A single cysteine sits in a helix of this target, flanked by hydrophobic side chains and, a little farther along on either side, by acidic ones. The target is a DUF4806 domain-containing protein from Aedes albopictus, or possibly one domain of it, and the binder is a 79-residue minibinder. All structures and binding effects here are computed, not measured, and may be mistaken.

Target sequence: MGDHRNIPTHIRRLFSDRSLENYTYHGVNNPQYPRKAMKDYDIFTNCLLVAWEDDGITADELRMSLIKATQKAKQHLSSARYYKRYREQLLEKRKASWKSKKFISE

Starting binder: NLSKSQKKLIKEIKELAGGKLSKKEIKEIEKALKEYGDDIFLKLQKIVDQYKKFKSESDAEEFVQLLIKFLRRFPKLNN

The cysteine is target Cys47. The binder meets it and its surroundings with helix 3 (including positions 46 to 53), a loop (including 54 to 59) and helix 4 (including 62 to 77). Every mutation is in the binder, and each mutant is built from and compared with the working design, the best so far.

Q: What happens with Gln50Asp, Lys55Phe, Leu66Gly and Arg73Ala together?

A: The modelled interaction gets much weaker, with no reliable pose. Gln50 had hydrogen-bonded to the backbone of target Asp42 and Ile43, Leu66 had packed against target Leu14, Cys47 and Leu48, and Arg73 had paired with target Glu53 and Asp54. Shortening all three plausibly removes support, though no single mutation can be blamed.

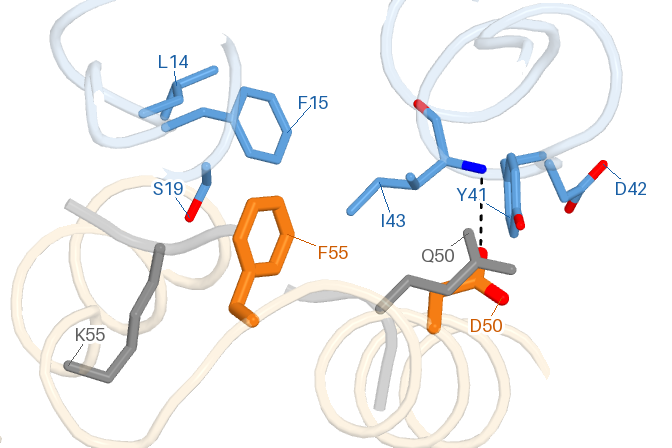
Gln50Asp and Lys55Phe near target Phe15, Asp42 and Ile43, with old side chains gray, new ones orange and target residues blue. Throughout, dashed lines are the polar contacts of just the one model drawn; some don't hold up in repeat predictions, and the text doesn't count them.

Q: How does the combination Ile47Tyr, Phe54Tyr, Gln65Glu and Lys69Arg fare?

A: It scores far below the working design and cannot be placed confidently. Ile47 had rested on target Cys47, and Phe54 among target Phe15, Tyr23, Tyr41 and Phe44. Tyrosines might crowd these spots or bury hydroxyls, but that is conjecture.

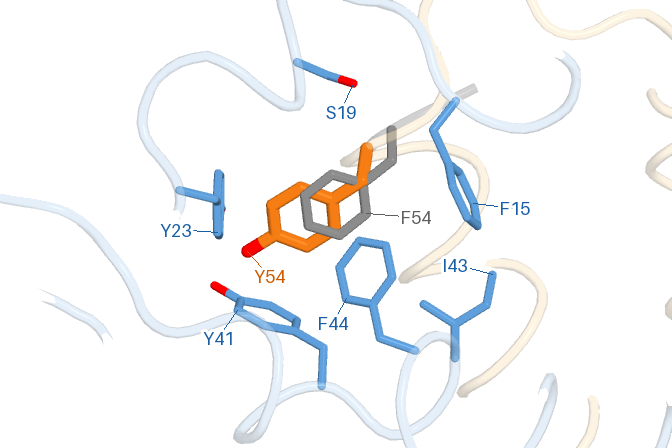
Phe54Tyr overlaid on the earlier pose, with target Phe15, Tyr23, Tyr41 and Phe44.

Q: What does Ser58Asn do in the loop?

A: It is predicted to stabilize the complex. Ser58 had no steady contact, whereas Asn58 hydrogen-bonds to the backbone of target Arg13, probably because its amide reaches farther. Binder Leu66 also gains contact with target Ala51. Asn58 enters the working design.

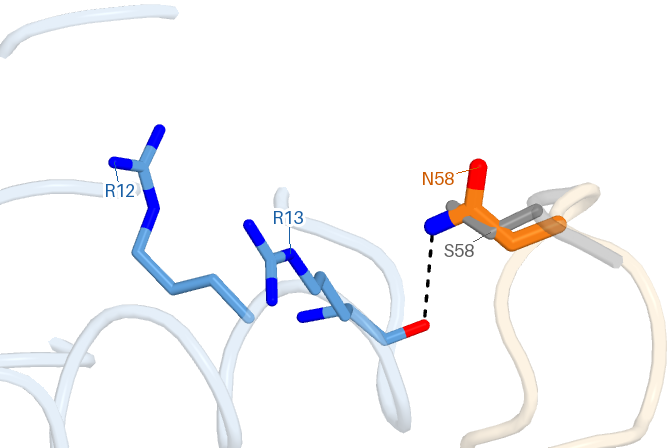
Ser58Asn beside target Arg12 and Arg13.

Q: What follows from Tyr51Arg, Lys55Ile, Lys69Trp and Arg73Ala?

A: This mutant is expected to be a much weaker binder, and its position is unresolved. Tyr51 had covered target Phe15 and Ile43, an awkward place for a charge. Replacing Lys69 and Arg73 also removes the partners of target Glu53, Asp54 and Asp55. Either could contribute.

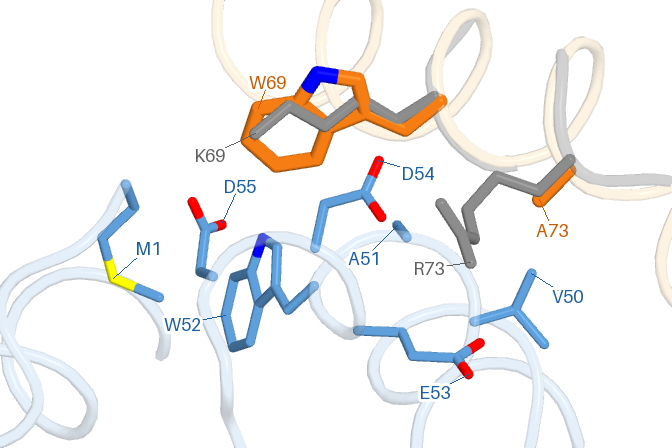
Lys69Trp and Arg73Ala overlaid on the earlier pose, with target residues Val50 to Asp55.

Q: Suppose we make Lys46Leu, Lys53Met, Lys55Leu and Asn58Leu?

A: The set is computed to be strongly unfavorable, leaving no dependable pose. Leucine can reproduce neither the salt bridge from Lys46 to target Asp42 nor the side-chain hydrogen bond of Asn58. Those losses may outweigh any added hydrophobic surface.

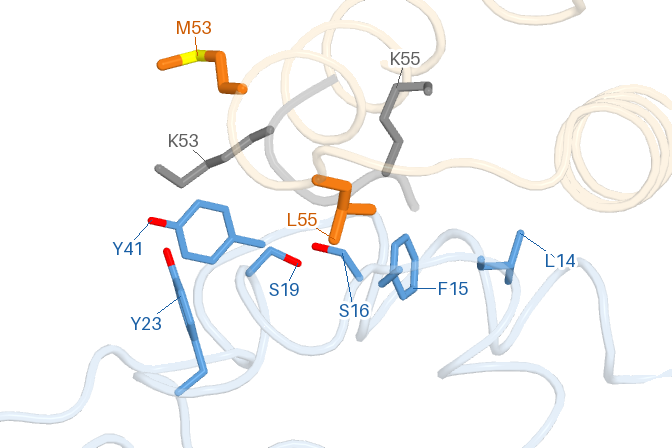
Lys55Leu and Lys53Met overlaid on the earlier pose, with target Phe15, Ser16 and Tyr41.

Q: What about Asp59Asn alone?

A: The modelled interaction gets weaker. Asp59 had no steady contact, and Asn59 hydrogen-bonds to the backbone of target Arg13 and Leu14. However, binder Asn58 loses its own bond, and Leu66 leaves target Ala51. The neighboring asparagines may compete for one stretch of backbone, so a new hydrogen bond need not be a net gain.

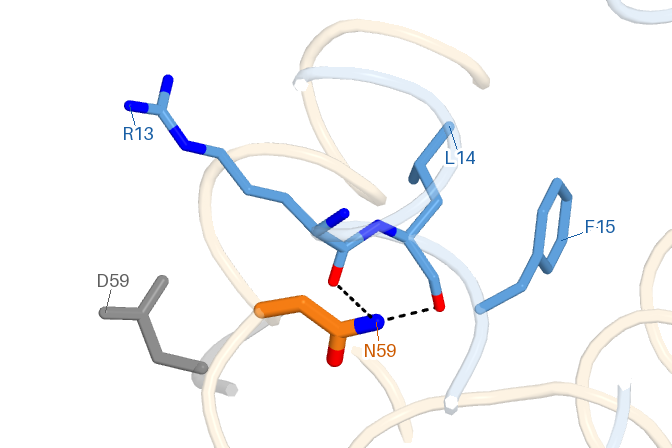
Asp59Asn beside target Arg13, Leu14 and Phe15.

Q: Where do Gln50Glu, Phe54Met, Phe70Tyr and Arg73Asn take us?

A: The mutant is expected to be a stronger binder. Glu50 keeps the backbone hydrogen bonds to target Asp42 and Ile43, despite approaching the like charge of Asp42. Met54 gives up the ring's contacts with target Ser19, Tyr23 and Tyr41, but holds Phe15 and Phe44 and adds Ile43. Tyr70 still lies against target Cys47 and Val50. Asn73 forgoes arginine's salt bridges and bonds to the backbone of target Ala51 as well as Val50.

The loop also rearranges, with binder Lys55 bonding to target Ser19 and Asn58 leaning on target Phe15. Credit belongs to the set, and all four mutations join Asn58 in the working design.

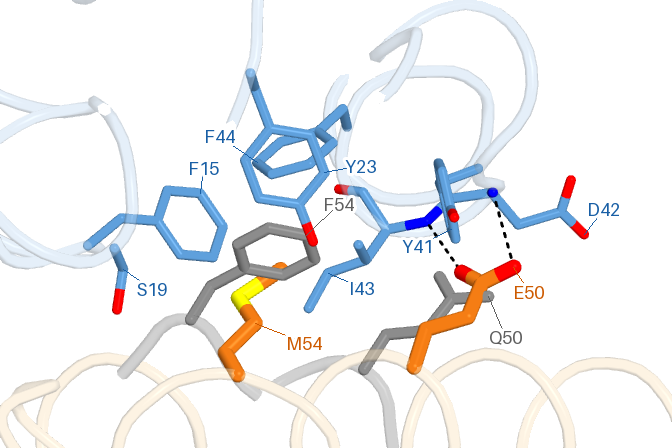
Phe54Met and Gln50Glu with target Phe15, Tyr41, Asp42, Ile43 and Phe44.

Q: What is the effect of Met54Lys, Glu57Ile, Phe63Tyr and Leu66Val?

A: They are predicted to destabilize the complex severely, and no convincing pose emerges. Lys54 would bring a charge to methionine's hydrophobic niche. Valine may also be too short to replace Leu66, which spans target Leu14, Cys47, Leu48, Ala51 and Trp52. Neither explanation is tested separately.

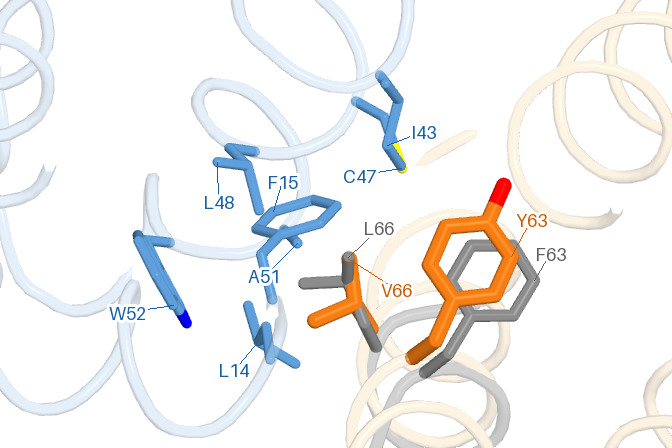
Leu66Val and Phe63Tyr with target Leu14, Ile43, Cys47 and Leu48.

Q: How does Glu50Tyr compare?

A: It scores far below the working design. Tyrosine still packs against target Tyr41 and Ile43, but the backbone hydrogen bonds disappear, and binder Tyr51 and Met54 both lose target Ile43. Target Asp42 and Ile43 begin a helical stretch, where exposed backbone NH groups typically welcome an acceptor. Glutamate or glutamine seems suited to that role.

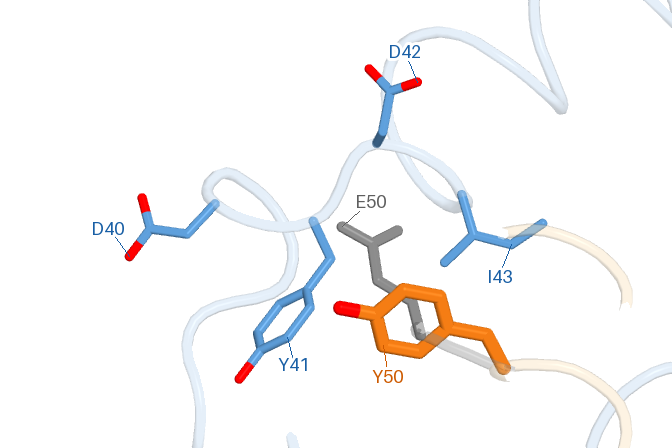
Glu50Tyr beside target Tyr41, Asp42 and Ile43.

Q: And Glu50Lys?

A: The modelled interaction gets much weaker. A positive charge near target Asp42 might look attractive, yet Lys50 makes no steady contact, the binder shifts, and its Lys46 loses the salt bridge. Accepting backbone hydrogen bonds, which lysine's side chain cannot do, appears to matter more than matching the neighboring charge.

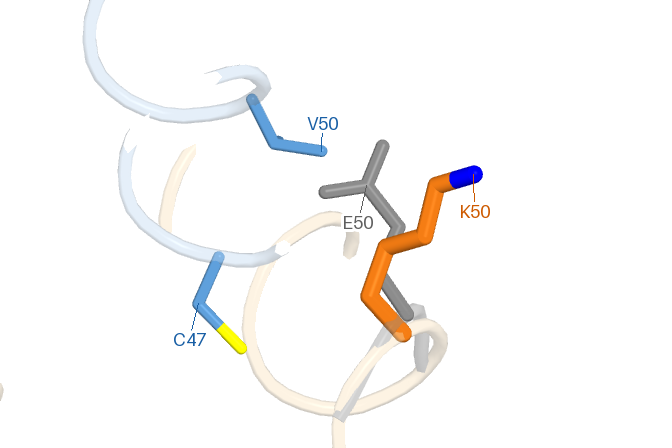
Glu50Lys with target Cys47 and Val50, the old binder overlaid on the new pose.

Q: What comes of Tyr51Ile, Glu62Arg, Leu66Phe and Lys69Ile?

A: The combination is computed to be highly unfavorable, with no trustworthy placement. Tyr51 had touched target Phe15 and Ile43, Glu62 and Leu66 target Leu14, and Lys69 target Ala51. Reshaping so much packing may spoil the fit, but the contacts single out no cause.

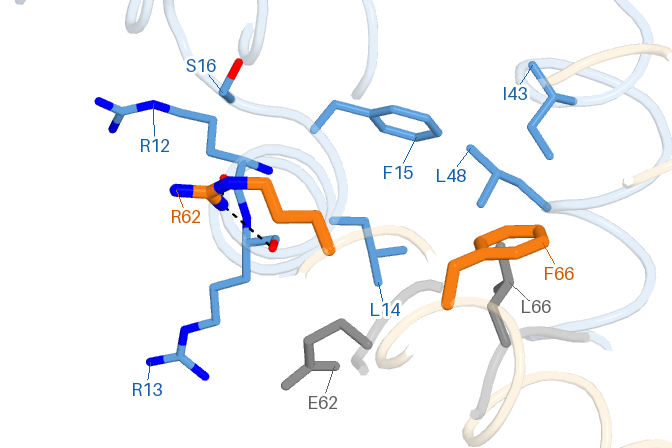
Leu66Phe and Glu62Arg with target Arg13, Leu14, Phe15 and Leu48.

Q: What if we combine Ile47Leu, Lys55Glu, Phe63Tyr and Asn73Met?

A: A much weaker binder is expected, and the pose is uncertain. Met73 cannot make asparagine's side-chain hydrogen bonds. Meanwhile Ile47 and Phe63, both in contact with target Ile43, change in shape or polarity, and the charge at 55 reverses. Their separate effects are unknown.

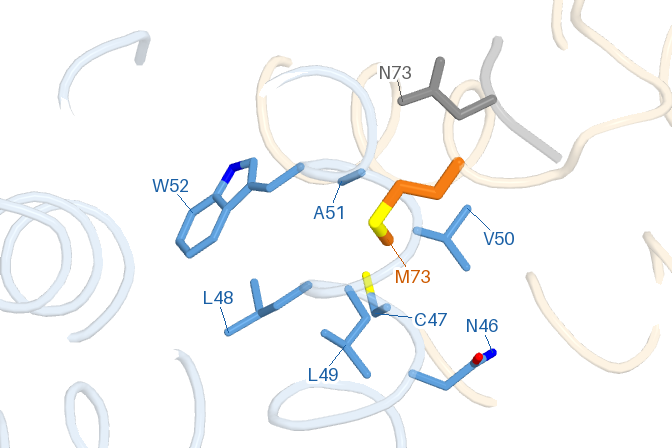
Asn73Met overlaid on the earlier pose, with target Val50, Ala51 and Trp52.

Q: How do Glu50Ile, Glu57Phe, Asn58Ser and Glu62Lys perform?

A: They are predicted to destabilize the complex greatly, and the binder shifts. Ile50 keeps some packing without the backbone hydrogen bonds, and Phe57 loses target Arg18. Asn58 had by now bonded to target Ser16 and Ser19, whereas Ser58 only grazes target Arg13. Lys62 stays on target Leu14. Losing two polar anchors is a plausible explanation.

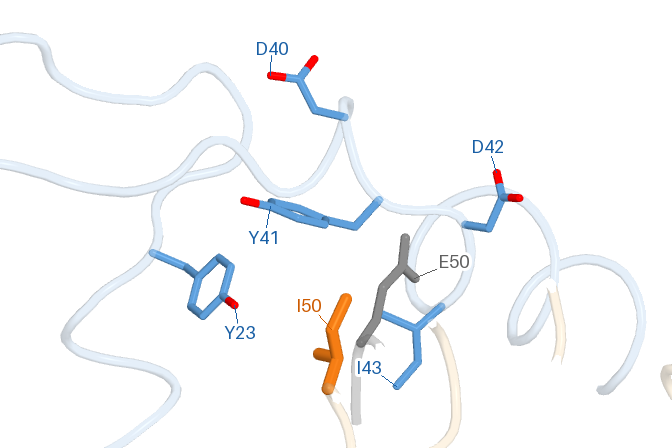
Glu50Ile beside target Tyr41, Asp42 and Ile43.

Q: What does the charge reversal Lys46Glu do?

A: It is computed to be very unfavorable. The salt bridge to target Asp42 becomes a meeting of like charges, and binder Glu50 loses both backbone hydrogen bonds. Binder Lys43 pairs with target Asp42 instead, apparently without compensating. Lys46 may therefore help Glu50 sit so close to an acid.

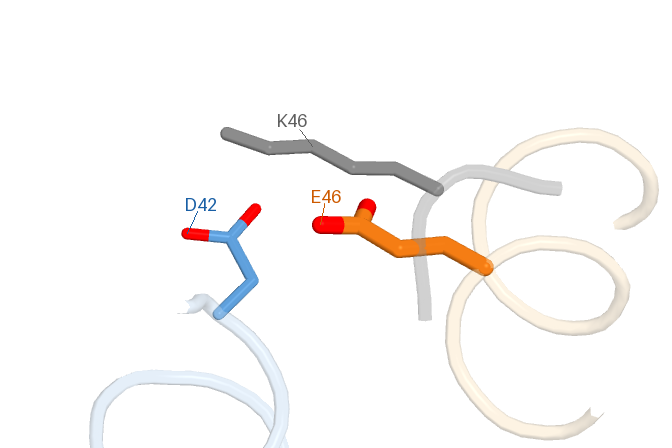
Lys46Glu beside target Asp42.

Q: What happens with Ile47Ala?

A: The modelled interaction weakens sharply. Isoleucine packed against target Ile43 and Cys47, which alanine scarcely reaches. With no other contact changes apparent, the likely cost is the lost hydrophobic packing itself.

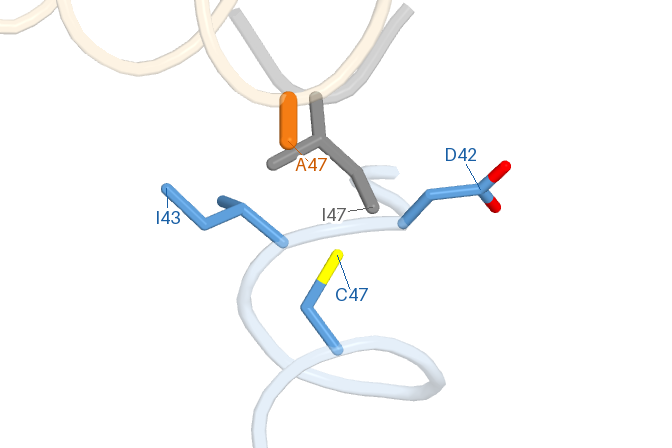
Ile47Ala with target Asp42, Ile43 and Cys47.

Q: Where do Lys55Arg, Glu57Gly, Tyr70Phe and Asn73Lys leave us?

A: This mutant scores well below the working design, by a large margin. Phe70 keeps its packing and adds target Asn46, while Lys73 trades backbone hydrogen bonds for salt bridges to target Glu53 and Asp54. But positions 55 and 57 lose target Arg18, and binder Asn58 lets go of the side chains of target Ser16 and Ser19. The loosened loop may outweigh the new charge pairs.

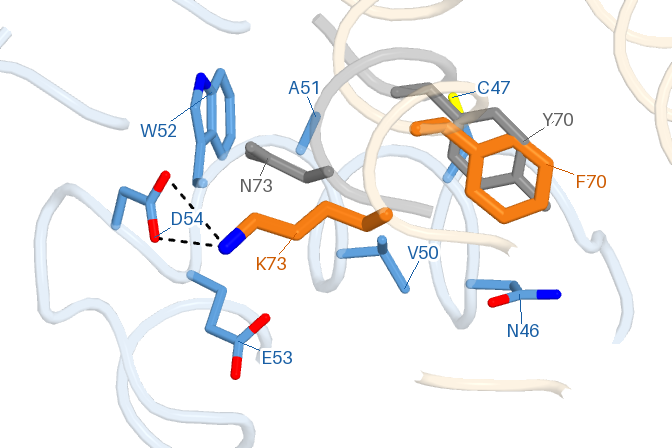
Asn73Lys and Tyr70Phe with target Cys47, Val50, Glu53 and Asp54.

Q: What is the result of Met54Tyr, Lys55Gly, Asn58Glu and Asn73Lys?

A: Predicted binding is far weaker, with no settled pose. Three mutations alter the loop facing target Phe15 to Ser19. Glycine adds flexibility, and glutamate cannot donate hydrogen bonds as asparagine does, but the cause remains unresolved.

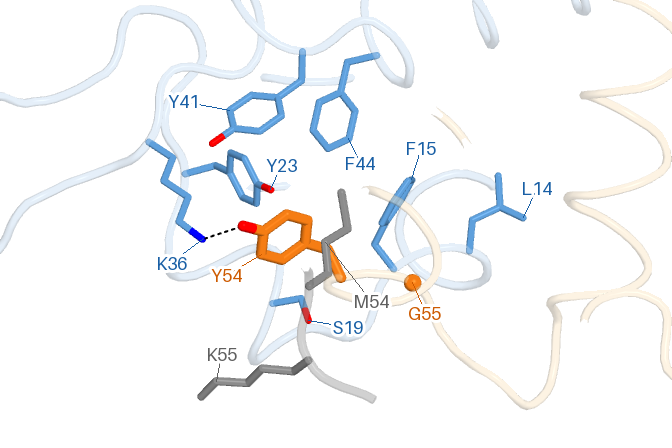
Met54Tyr and Lys55Gly with target Phe15, Ser19, Tyr41 and Phe44.

Q: What does Asn73Leu do by itself?

A: It is predicted to destabilize the complex. Leucine packs against target Val50 and Asp54 but loses the backbone hydrogen bonds to target Val50 and Ala51. The pose shifts, and binder Asn58 loses target Phe15. Since the two side chains are similar in size, the amide probably helps hold the binder in register.

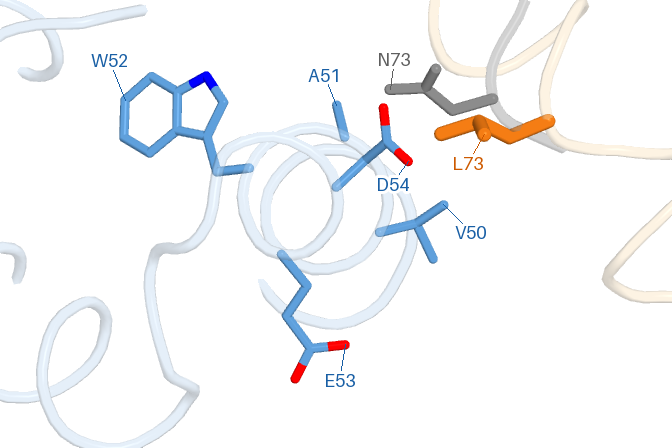
Asn73Leu beside target Val50, Ala51 and Asp54.

Q: How does the set Glu50Arg, Phe63Gln, Leu66Gly and Phe74Ala behave?

A: It scores far below the working design and adopts a different pose. Arg50 leaves its backbone partners for target Cys47 and Val50, Gln63 loses target Ile43, Gly66 makes no steady contact, and Ala74 only brushes the target. Removing a polar anchor and hydrophobic bulk together probably undoes the original fit.

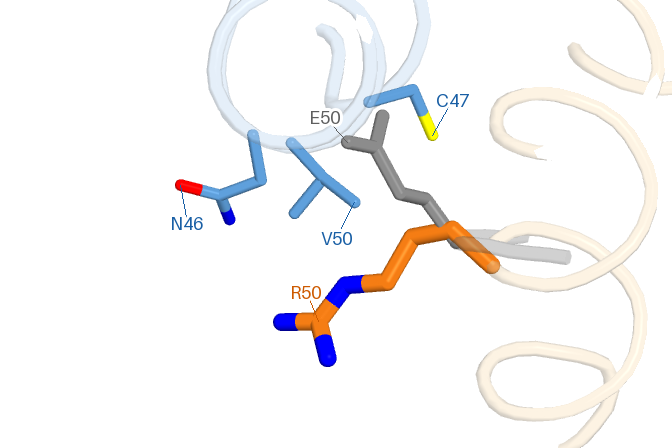
Glu50Arg with target Asn46, Cys47 and Val50, the old binder overlaid on the new pose.

The best design overall carries Gln50Glu, Phe54Met, Ser58Asn, Phe70Tyr and Arg73Asn. It is expected to be a stronger binder than the start, and its interface is modelled with confidence.

Final binder: NLSKSQKKLIKEIKELAGGKLSKKEIKEIEKALKEYGDDIFLKLQKIVDEYKKMKSENDAEEFVQLLIKYLRNFPKLNN

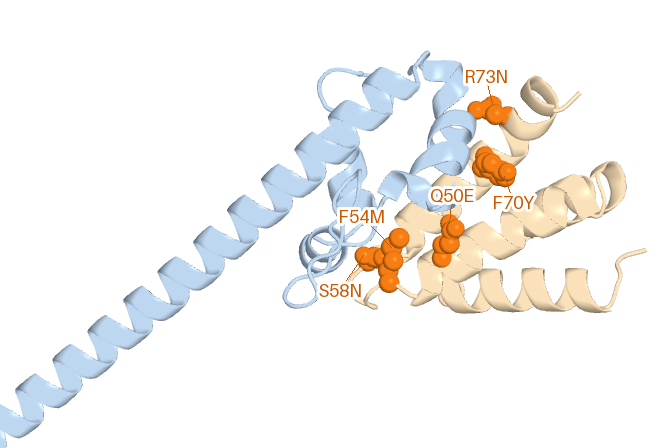
The final complex, with the target pale blue, the binder pale orange and the changed side chains as orange spheres.

For this target, the predictions favor hydrophobic packing bordered by well-placed polar anchors. Single mutations give the clearest support for a positive side chain at binder position 46 facing target Asp42, an acceptor such as glutamate at 50 reaching the backbone of target Asp42 and Ile43, and isoleucine's bulk at 47 against target Ile43 and Cys47. They also favor asparagine over serine at 58 and over leucine at 73.

Binder Tyr51, Met54, Phe63, Leu66 and Tyr70 cover the hydrophobic surface running from target Leu14 and Phe15 through Ile43 to Val50. Keeping these side chains large and mostly nonpolar fits the models, although these positions were changed only in groups.

The predictions argue against an acid at 46, alanine at 47, tyrosine or lysine at 50, and a second asparagine at 59. Above all, they favor preserving the hydrogen bonds to the target's backbone, even where extra packing or a charge pair looks like a fair exchange.